# Fitting a nanobody to a bacterial lysozyme

An arginine on a loop of the target, a bacterial lysozyme, meets three side chains of the starting nanobody: two acidic and one aromatic. Every structure and binding outcome here is a computer prediction, and none has been measured.

Target sequence: MRKLLFILMVLPFTLNVRAEDPPSMLEKAVSNIKRWEGWHRGKMPYIGFGHRLLPHEKLTENLSEAQADSLLRCDLERCLKVFRKYGKDSLLLSLLGFNVGCYRLIGNGKIPKSRLIQKLESGDRDIYREYISFRCYQGKVIPSIERRRKEEFELFYIP

Starting binder: QVQLQESGGGLVQAGGSLRLSCAASGSIIDIYAMGWYRQAPGKEREFVATIEEDDSTYYADSVKGRFTISRDNAKNTVYLQMNSLKPEDTAVYYCAVDVRGFARSVPPKIYWGQGTQVTVSS

Predicted structure:
Amino acid sequence: MRKLLFILMVLPFTLNVRAEDPPSMLEKAVSNIKRWEGWHRGKMPYIGFGHRLLPHEKLTENLSEAQADSLLRCDLERCLKVFRKYGKDSLLLSLLGFNVGCYRLIGNGKIPKSRLIQKLESGDRDIYREYISFRCYQGKVIPSIERRRKEEFELFYIP
Amino acid sequence: QVQLQESGGGLVQAGGSLRLSCAASGSIIDIYAMGWYRQAPGKEREFVATIEEDDSTYYADSVKGRFTISRDNAKNTVYLQMNSLKPEDTAVYYCAVDVRGFARSVPPKIYWGQGTQVTVSS
Repeated sequence: MRKLLFILMVLPFTLNVRAEDPPSMLEKAVSNIKRWEGWHRGKMPYIGFGHRLLPHEKLTENLSEAQADSLLRCDLERCLKVFRKYGKDSLLLSLLGFNVGCYRLIGNGKIPKSRLIQKLESGDRDIYREYISFRCYQGKVIPSIERRRKEEFELFYIP
Repeated sequence: QVQLQESGGGLVQAGGSLRLSCAASGSIIDIYAMGWYRQAPGKEREFVATIEEDDSTYYADSVKGRFTISRDNAKNTVYLQMNSLKPEDTAVYYCAVDVRGFARSVPPKIYWGQGTQVTVSS
């Protein structure tokens, strides 16, 4: 690894790429989210790579890619904290929660706990069907969302 | 889709209090945030307060310390407790709910209540 500082050298190290350490699972998750979310334009209050603006935030759709990356990472970290107790499933759950909302999964007084989380809490990690079930909008399967769920599971589920 | 039922508006003297309520029904599973906006005559609609899924709250500077947003998740109802009311708070108050989308596939949407009049006399 010649370029441990190269993470900080966004512009000049494009690289070449080196035989560096492989990306962490967190870095792979960030890249996967960016690919599926794309850049949000005309989607207020959603900006960048899918960050939902809070009413007091002063950002706009014209934010930089670096700002959008930072917001994505903060949002993902918030999900990771929510799912911390699920151990090796926490990253997979966070990818889902980033897209559908973390409380859609764990529930609150308004939203019942999902069957996915009920299975995990009972010790049953055979969760493919439950994970993939988060693919509908208004009673209809959305094919692009179904593909996203399948890819997320394939890449991030740890047996 | 989402239906909103607002209540609690009215006429009050300056320094008084009111409590607004807004109950959501219908396709509520995707509601990500609930909040209040207001519009005075001849002005643009402005943000007042919001409460997020994790109970984080945010307020406009003009109402901080005087207004409190809360919710009852079991009833899908958001409340706005308005204390120390001023004539400048006179407006139609709108409940709003933010419904999560699926980014490129389904855009997010905000649903608006019909509004409730709050009038603060001097």

Residues are numbered sequentially along each chain, without an antibody numbering scheme. All mutations are in the binder.

## CDR3 and its neighbours

Problem: Do D98N, R100N and F102W make a stronger binder, a weaker one, or no change?

Solution: A far weaker one is predicted. In the starting CDR3, D98 forms a salt bridge with that target arginine, R52. Binder R100 lies against target V100 and G101, and binder F102 against target V100, Y137 and I145. The step removes two charges and enlarges a ring, but the variant cannot be placed reliably, leaving the cause open.

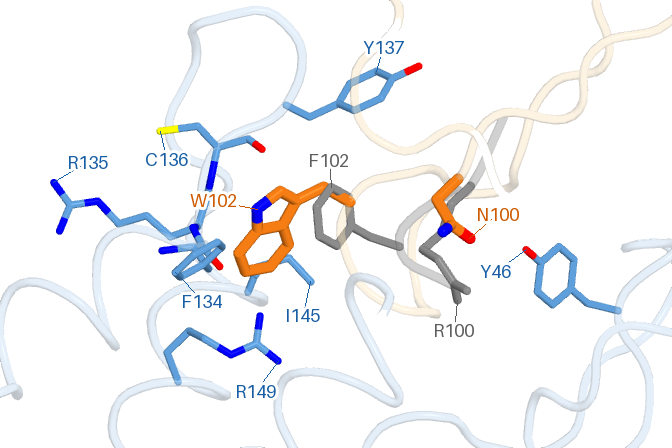
F102W and R100N are overlaid on the earlier pose, old side chains gray and new ones orange, with target residues including Y137 and I145 in blue. Only one of the repeated predictions is pictured each time, with dashes for its possible hydrogen bonds; only those that persist from model to model count as bonds in the text.

Problem: Are I28T, D98I and F102A deleterious to binding?

Solution: Yes, severely so in the prediction, which finds no dependable pose. Binder I28 only grazes target K110, so losing the salt bridge at 98 or the ring at 102 seems the likelier cost. The starting design stays.

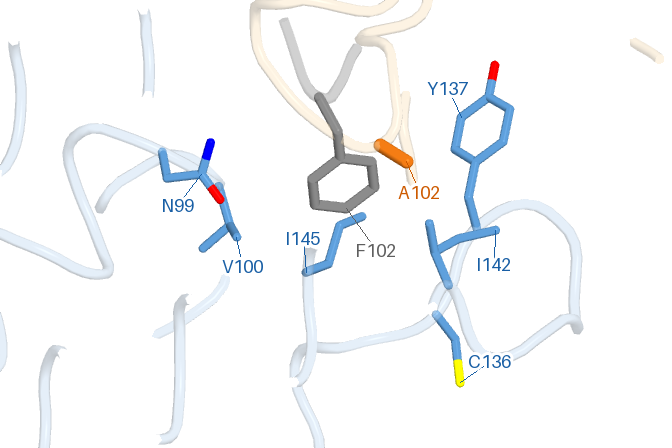
F102A is shown with target V100, Y137 and I145.

Problem: Are Y32D, D98V, G101A and V106I likely to make the binder stickier?

Solution: Yes, it is predicted to be stickier, and all four carry forward. In CDR1, Y32 simply rests on target R52, whereas D32 adds a salt bridge to it and a hydrogen bond to target Y46. Position 98 trades its own bridge for packing against target P45 and Y46, so the acid effectively changes loops. Binder I106 reaches target I142 as well as Y137, while binder A101 makes no lasting contact.

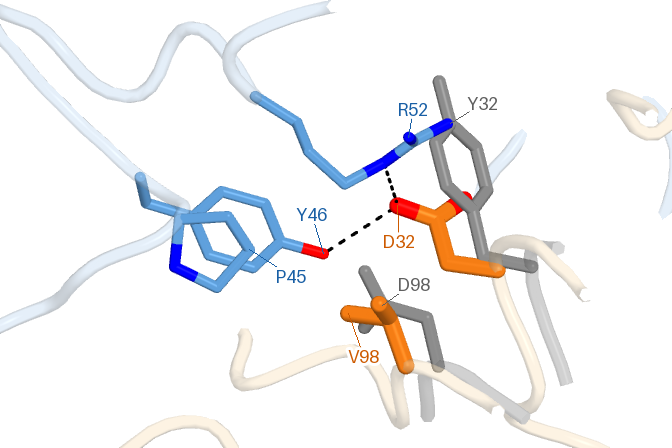
Y32D and D98V appear beside target P45, Y46 and R52.

Problem: Would D32Y with A103P make the binder better?

Solution: Probably not; it is predicted to be far worse than the best design so far, with no trustworthy pose. Tyrosine removes the charge facing target R52. Proline may also strain CDR3 where A103 touches target I145.

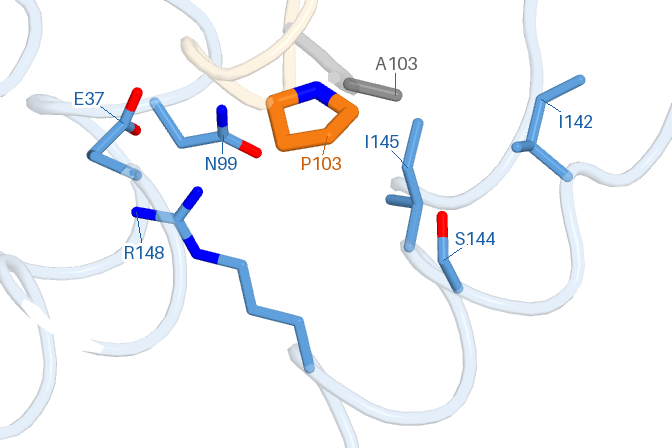
A103P is overlaid on the earlier pose near target I142, S144 and I145.

Problem: With I28T, S56D and F102Y, is binding increased, decreased or unchanged?

Solution: Predicted binding is increased, and all three are kept. Like the phenylalanine before it, binder Y102 packs against target Y137 and I145 and makes a backbone hydrogen bond to target N99. It adds a hydrogen bond to target R104. Position 56 in CDR2, previously unengaged, gains a salt bridge with target R78, while binder T28 has no stable contact. Either new bond could contribute.

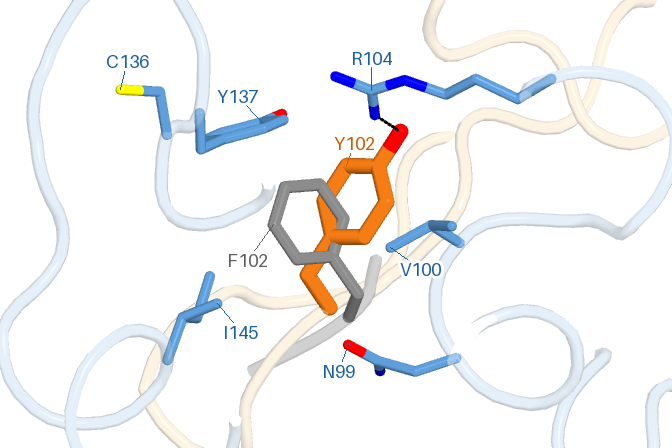
F102Y is shown among target N99, R104, Y137 and I145.

Problem: What happens to binding if R100H is introduced?

Solution: Computed binding falls sharply, with no reliable pose, so arginine stays. Binder R100 packs against target V100 and hydrogen-bonds to its backbone. Histidine, shorter and mostly neutral, probably cannot match that reach.

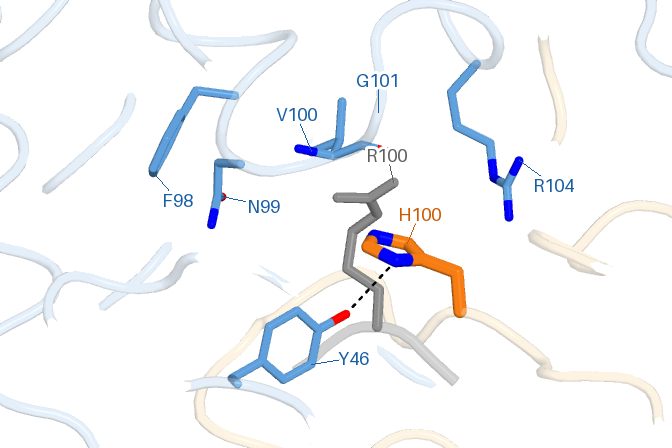
R100H appears with target F98, N99, V100 and G101.

## CDR1, CDR2 and the target's basic residues

Problem: Do D32S, Y58W, I106A and Y111P give a stronger, weaker or unchanged binder?

Solution: A much weaker one is predicted, and its placement is uncertain. Serine cannot form the salt bridge with target R52, alanine offers target Y137 less surface, and tryptophan may crowd target L54 and H56. Binder Y111 has no regular contact, although proline could distort its loop.

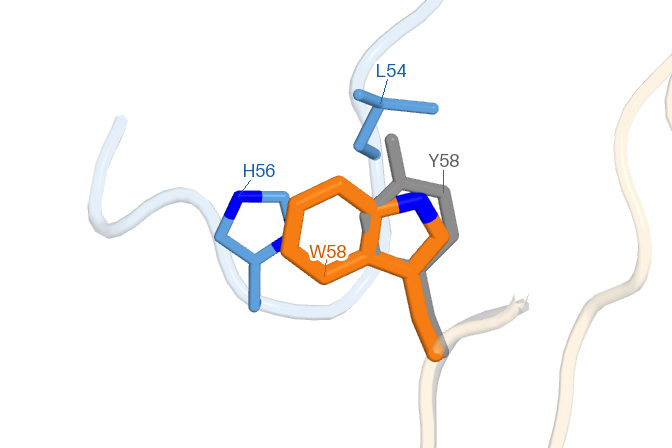
Y58W is overlaid on the earlier pose beside target L54 and H56.

Problem: Is D32Y alone deleterious?

Solution: Yes, it is predicted to be highly deleterious. Tyrosine still leans on target R52 but loses both the salt bridge and the hydrogen bond to target Y46. Gains elsewhere, including a bridge from binder D30 to target R104, do not compensate. This step isolates position 32 and suggests that, with the acid at 98 gone, packing cannot replace charge pairing here.

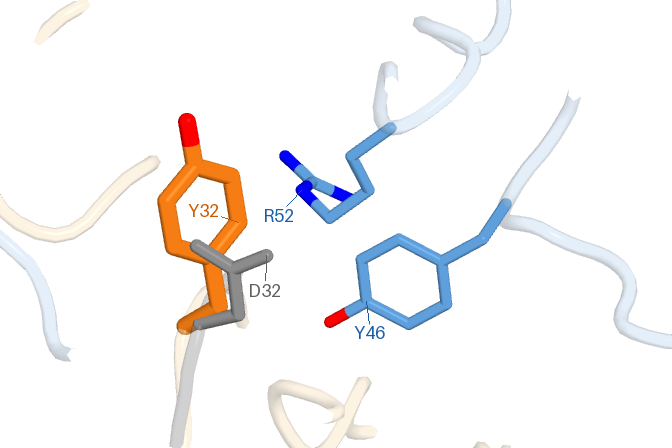
D32Y is shown with target Y46 and R52.

Problem: Is M34T likely to make the binder stickier?

Solution: Yes, stickier as modelled, and it joins the best design so far. Neither residue at 34 holds a target contact, so direct interactions do not explain the gain. The smaller side chain may let the loops settle differently. Binder D32 switches its hydrogen bond from target Y46 to Y103, and binder E53 gains a hydrogen bond to target N108 and a salt bridge with target K110.

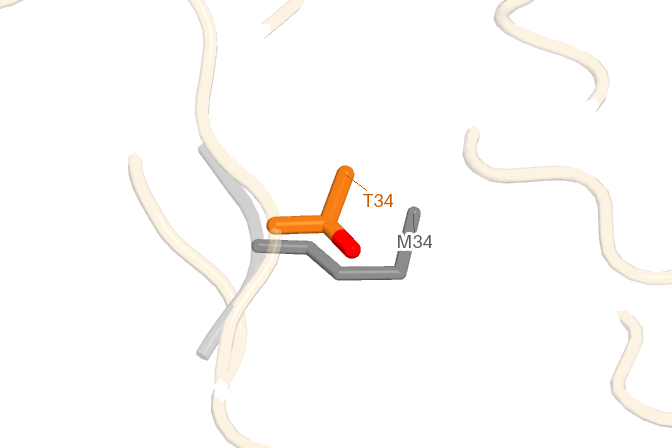
M34T is shown with no target residue close enough to draw.

Problem: Would E53Q improve the binder?

Solution: Probably not; the prediction is worse. Glutamine preserves the packing against target Y103 and the backbone bond to target N108, but loses the second bond to N108 and the bridge to target K110. Since the two side chains are similar in size, charge probably matters.

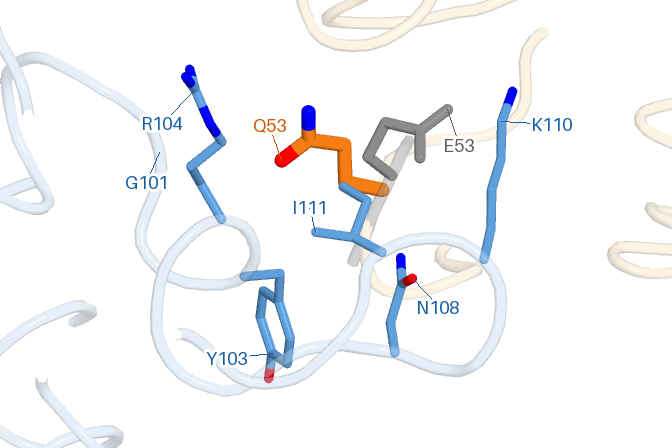
E53Q appears beside target Y103, N108 and K110.

Problem: Do I29D, D32Y and I106E leave binding increased, decreased or unchanged?

Solution: Greatly decreased in the prediction, with no convincing pose. Acids replace isoleucines that cover target I111 and Y137, probably a poor trade on nonpolar surfaces. However, D32Y is damaging alone, so their share is unknown.

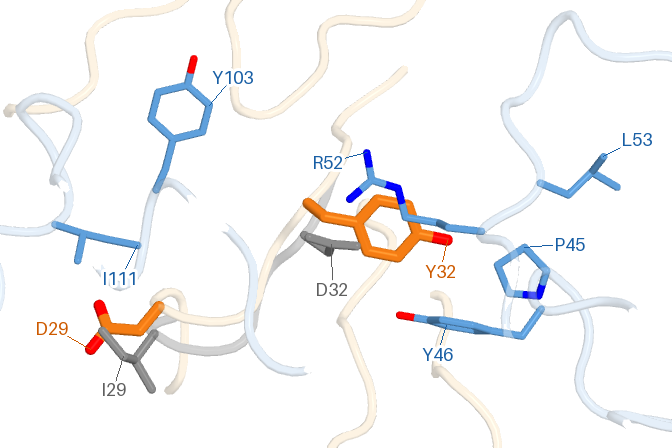
D32Y and I29D are shown with target R52, Y103 and I111.

Problem: What happens to binding with E53D and Y58F?

Solution: It is expected to decrease, and neither is kept. Binder F58 retains the packing against target L54 and H56. Binder D53 keeps its charge yet loses the same bonds to target N108 and K110 as glutamine does. Glutamate's length may therefore matter too, though Y58F could contribute.

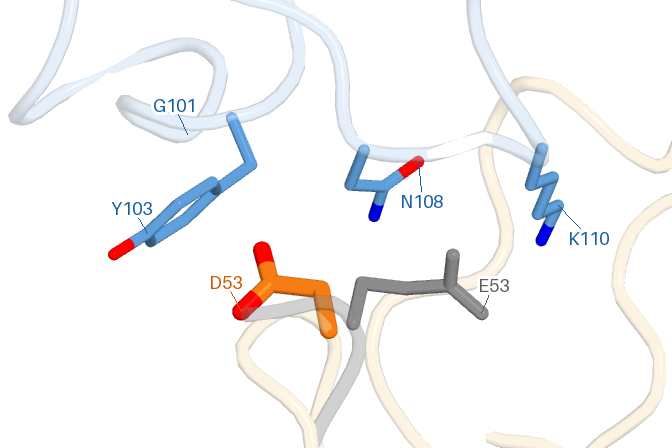
E53D appears with target Y103, N108 and K110.

Problem: Is a binder with D30S, I31S and V99L stronger, weaker or the same?

Solution: Far weaker by prediction, with no settled pose. Binder D30 bridges to target R104, bonds to the backbone of target Q138 and, like binder V99, touches target Y137. Serine removes the charge, and leucine may fit less well. Binder I31 makes a backbone bond to target Y103, so its mutation may act through loop shape.

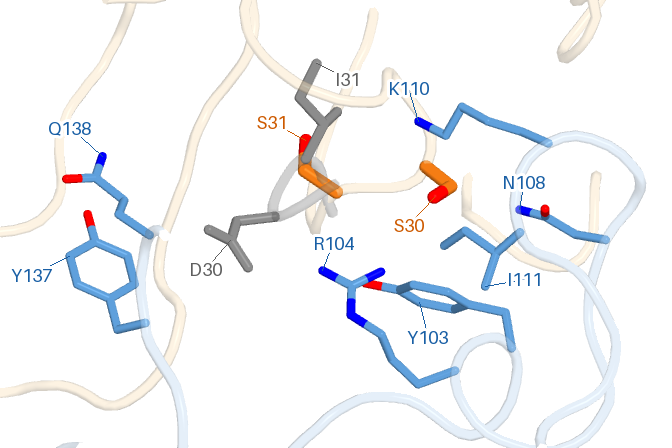
D30S and I31S are overlaid on the earlier pose near target Y103, R104 and Q138.

## CDR3 and the target loop around K43

Problem: Are D55G and A101L deleterious?

Solution: No, they are predicted to be advantageous, and both carry forward. Binder L101 keeps alanine's packing and backbone bond with target Y46 and also reaches target K43, whose long hydrocarbon stem can suit leucine. Binder V99 gains a backbone bond to target Y46. Position 55 has no persistent contact before or after, but glycine could help indirectly.

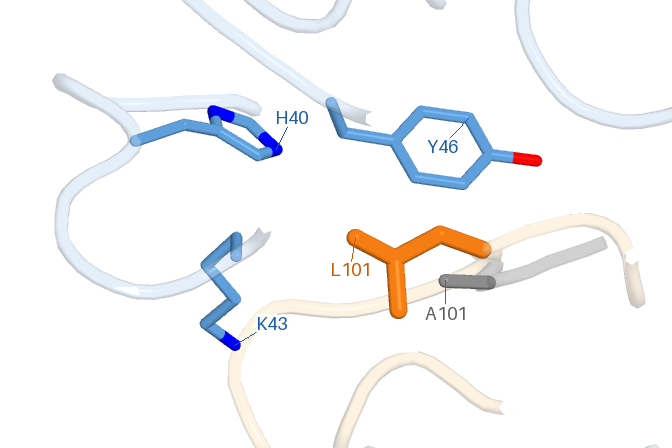
A101L is shown beside target H40, K43 and Y46.

Problem: Are E53V, V98A, R104Q and S105F likely to make the binder stickier?

Solution: No, it is predicted to be much less sticky and cannot be confidently positioned. Valine at 53 cannot bridge to target K110. Binder R104 bonds to the backbone of target R35 and W36, which glutamine may not reach. Binder V98 and S105 only brush the target beforehand.

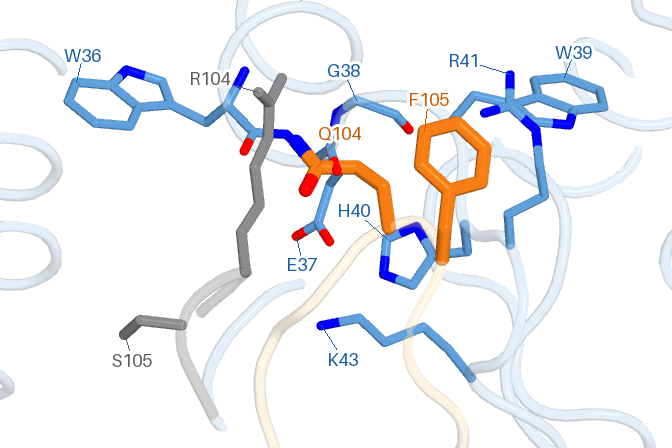
R104Q and S105F are overlaid on the earlier pose near target W36, E37 and K43.

Problem: Would D32Q, A33P, L101G and Y102A make the binder better?

Solution: Probably not; the computed result is far worse, without a credible pose. The step removes an acid facing target R52, the leucine against target K43 and Y46, and the ring against target Y137 and I145. Proline may also bend CDR1. These effects cannot be separated.

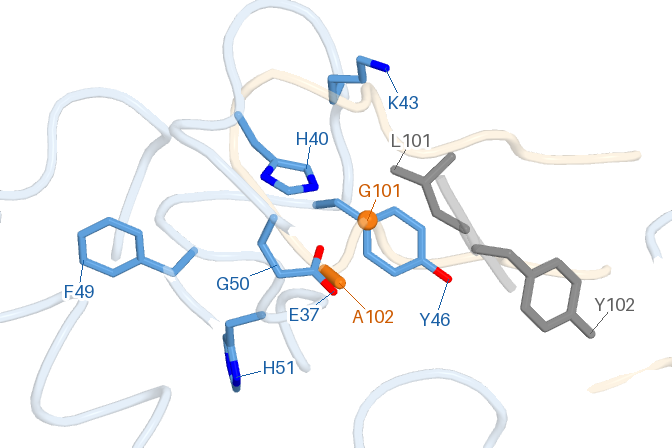
Y102A and L101G are overlaid on the earlier pose near target E37, K43 and Y46.

## The whole interface

The best design overall comes from the D55G and A101L step and is predicted to bind far better than the start. It carries I28T, Y32D, M34T, D55G, S56D, D98V, G101L, F102Y and V106I.

Final binder: QVQLQESGGGLVQAGGSLRLSCAASGSTIDIDATGWYRQAPGKEREFVATIEEDGDTYYADSVKGRFTISRDNAKNTVYLQMNSLKPEDTAVYYCAVVVRLYARSIPPKIYWGQGTQVTVSS

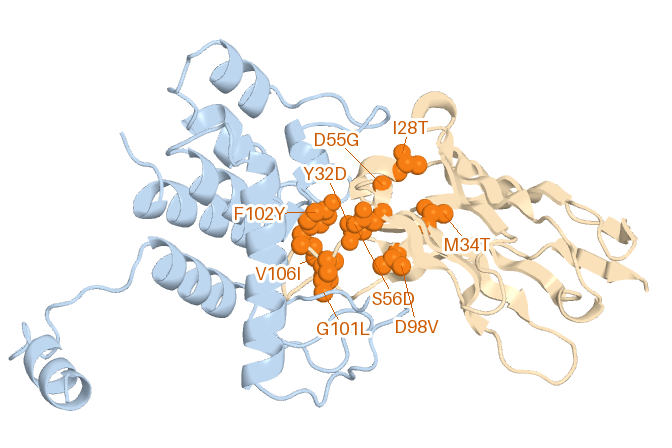
The final complex shows the target in pale blue and the binder in pale orange, with side chains that differ from the start as orange spheres.

The predictions favor well-placed acids facing this target's basic residues: binder D32 for target R52, and binder E53 for target K110. They also favor arginine at binder position 100, reaching the target backbone, and threonine at 34, which seems to act indirectly. Single mutations support all four.

With less certainty, because they are tested in groups, the predictions favor tyrosine at binder position 102 against target V100, Y137 and I145, leucine at 101 against target K43 and Y46, and a branched nonpolar residue at 106 against target Y137.

They argue against neutralizing binder positions 32 or 53, or putting histidine at 100. Combinations that shorten E53, strip the CDR3 packing side chains or add loop prolines also fare poorly.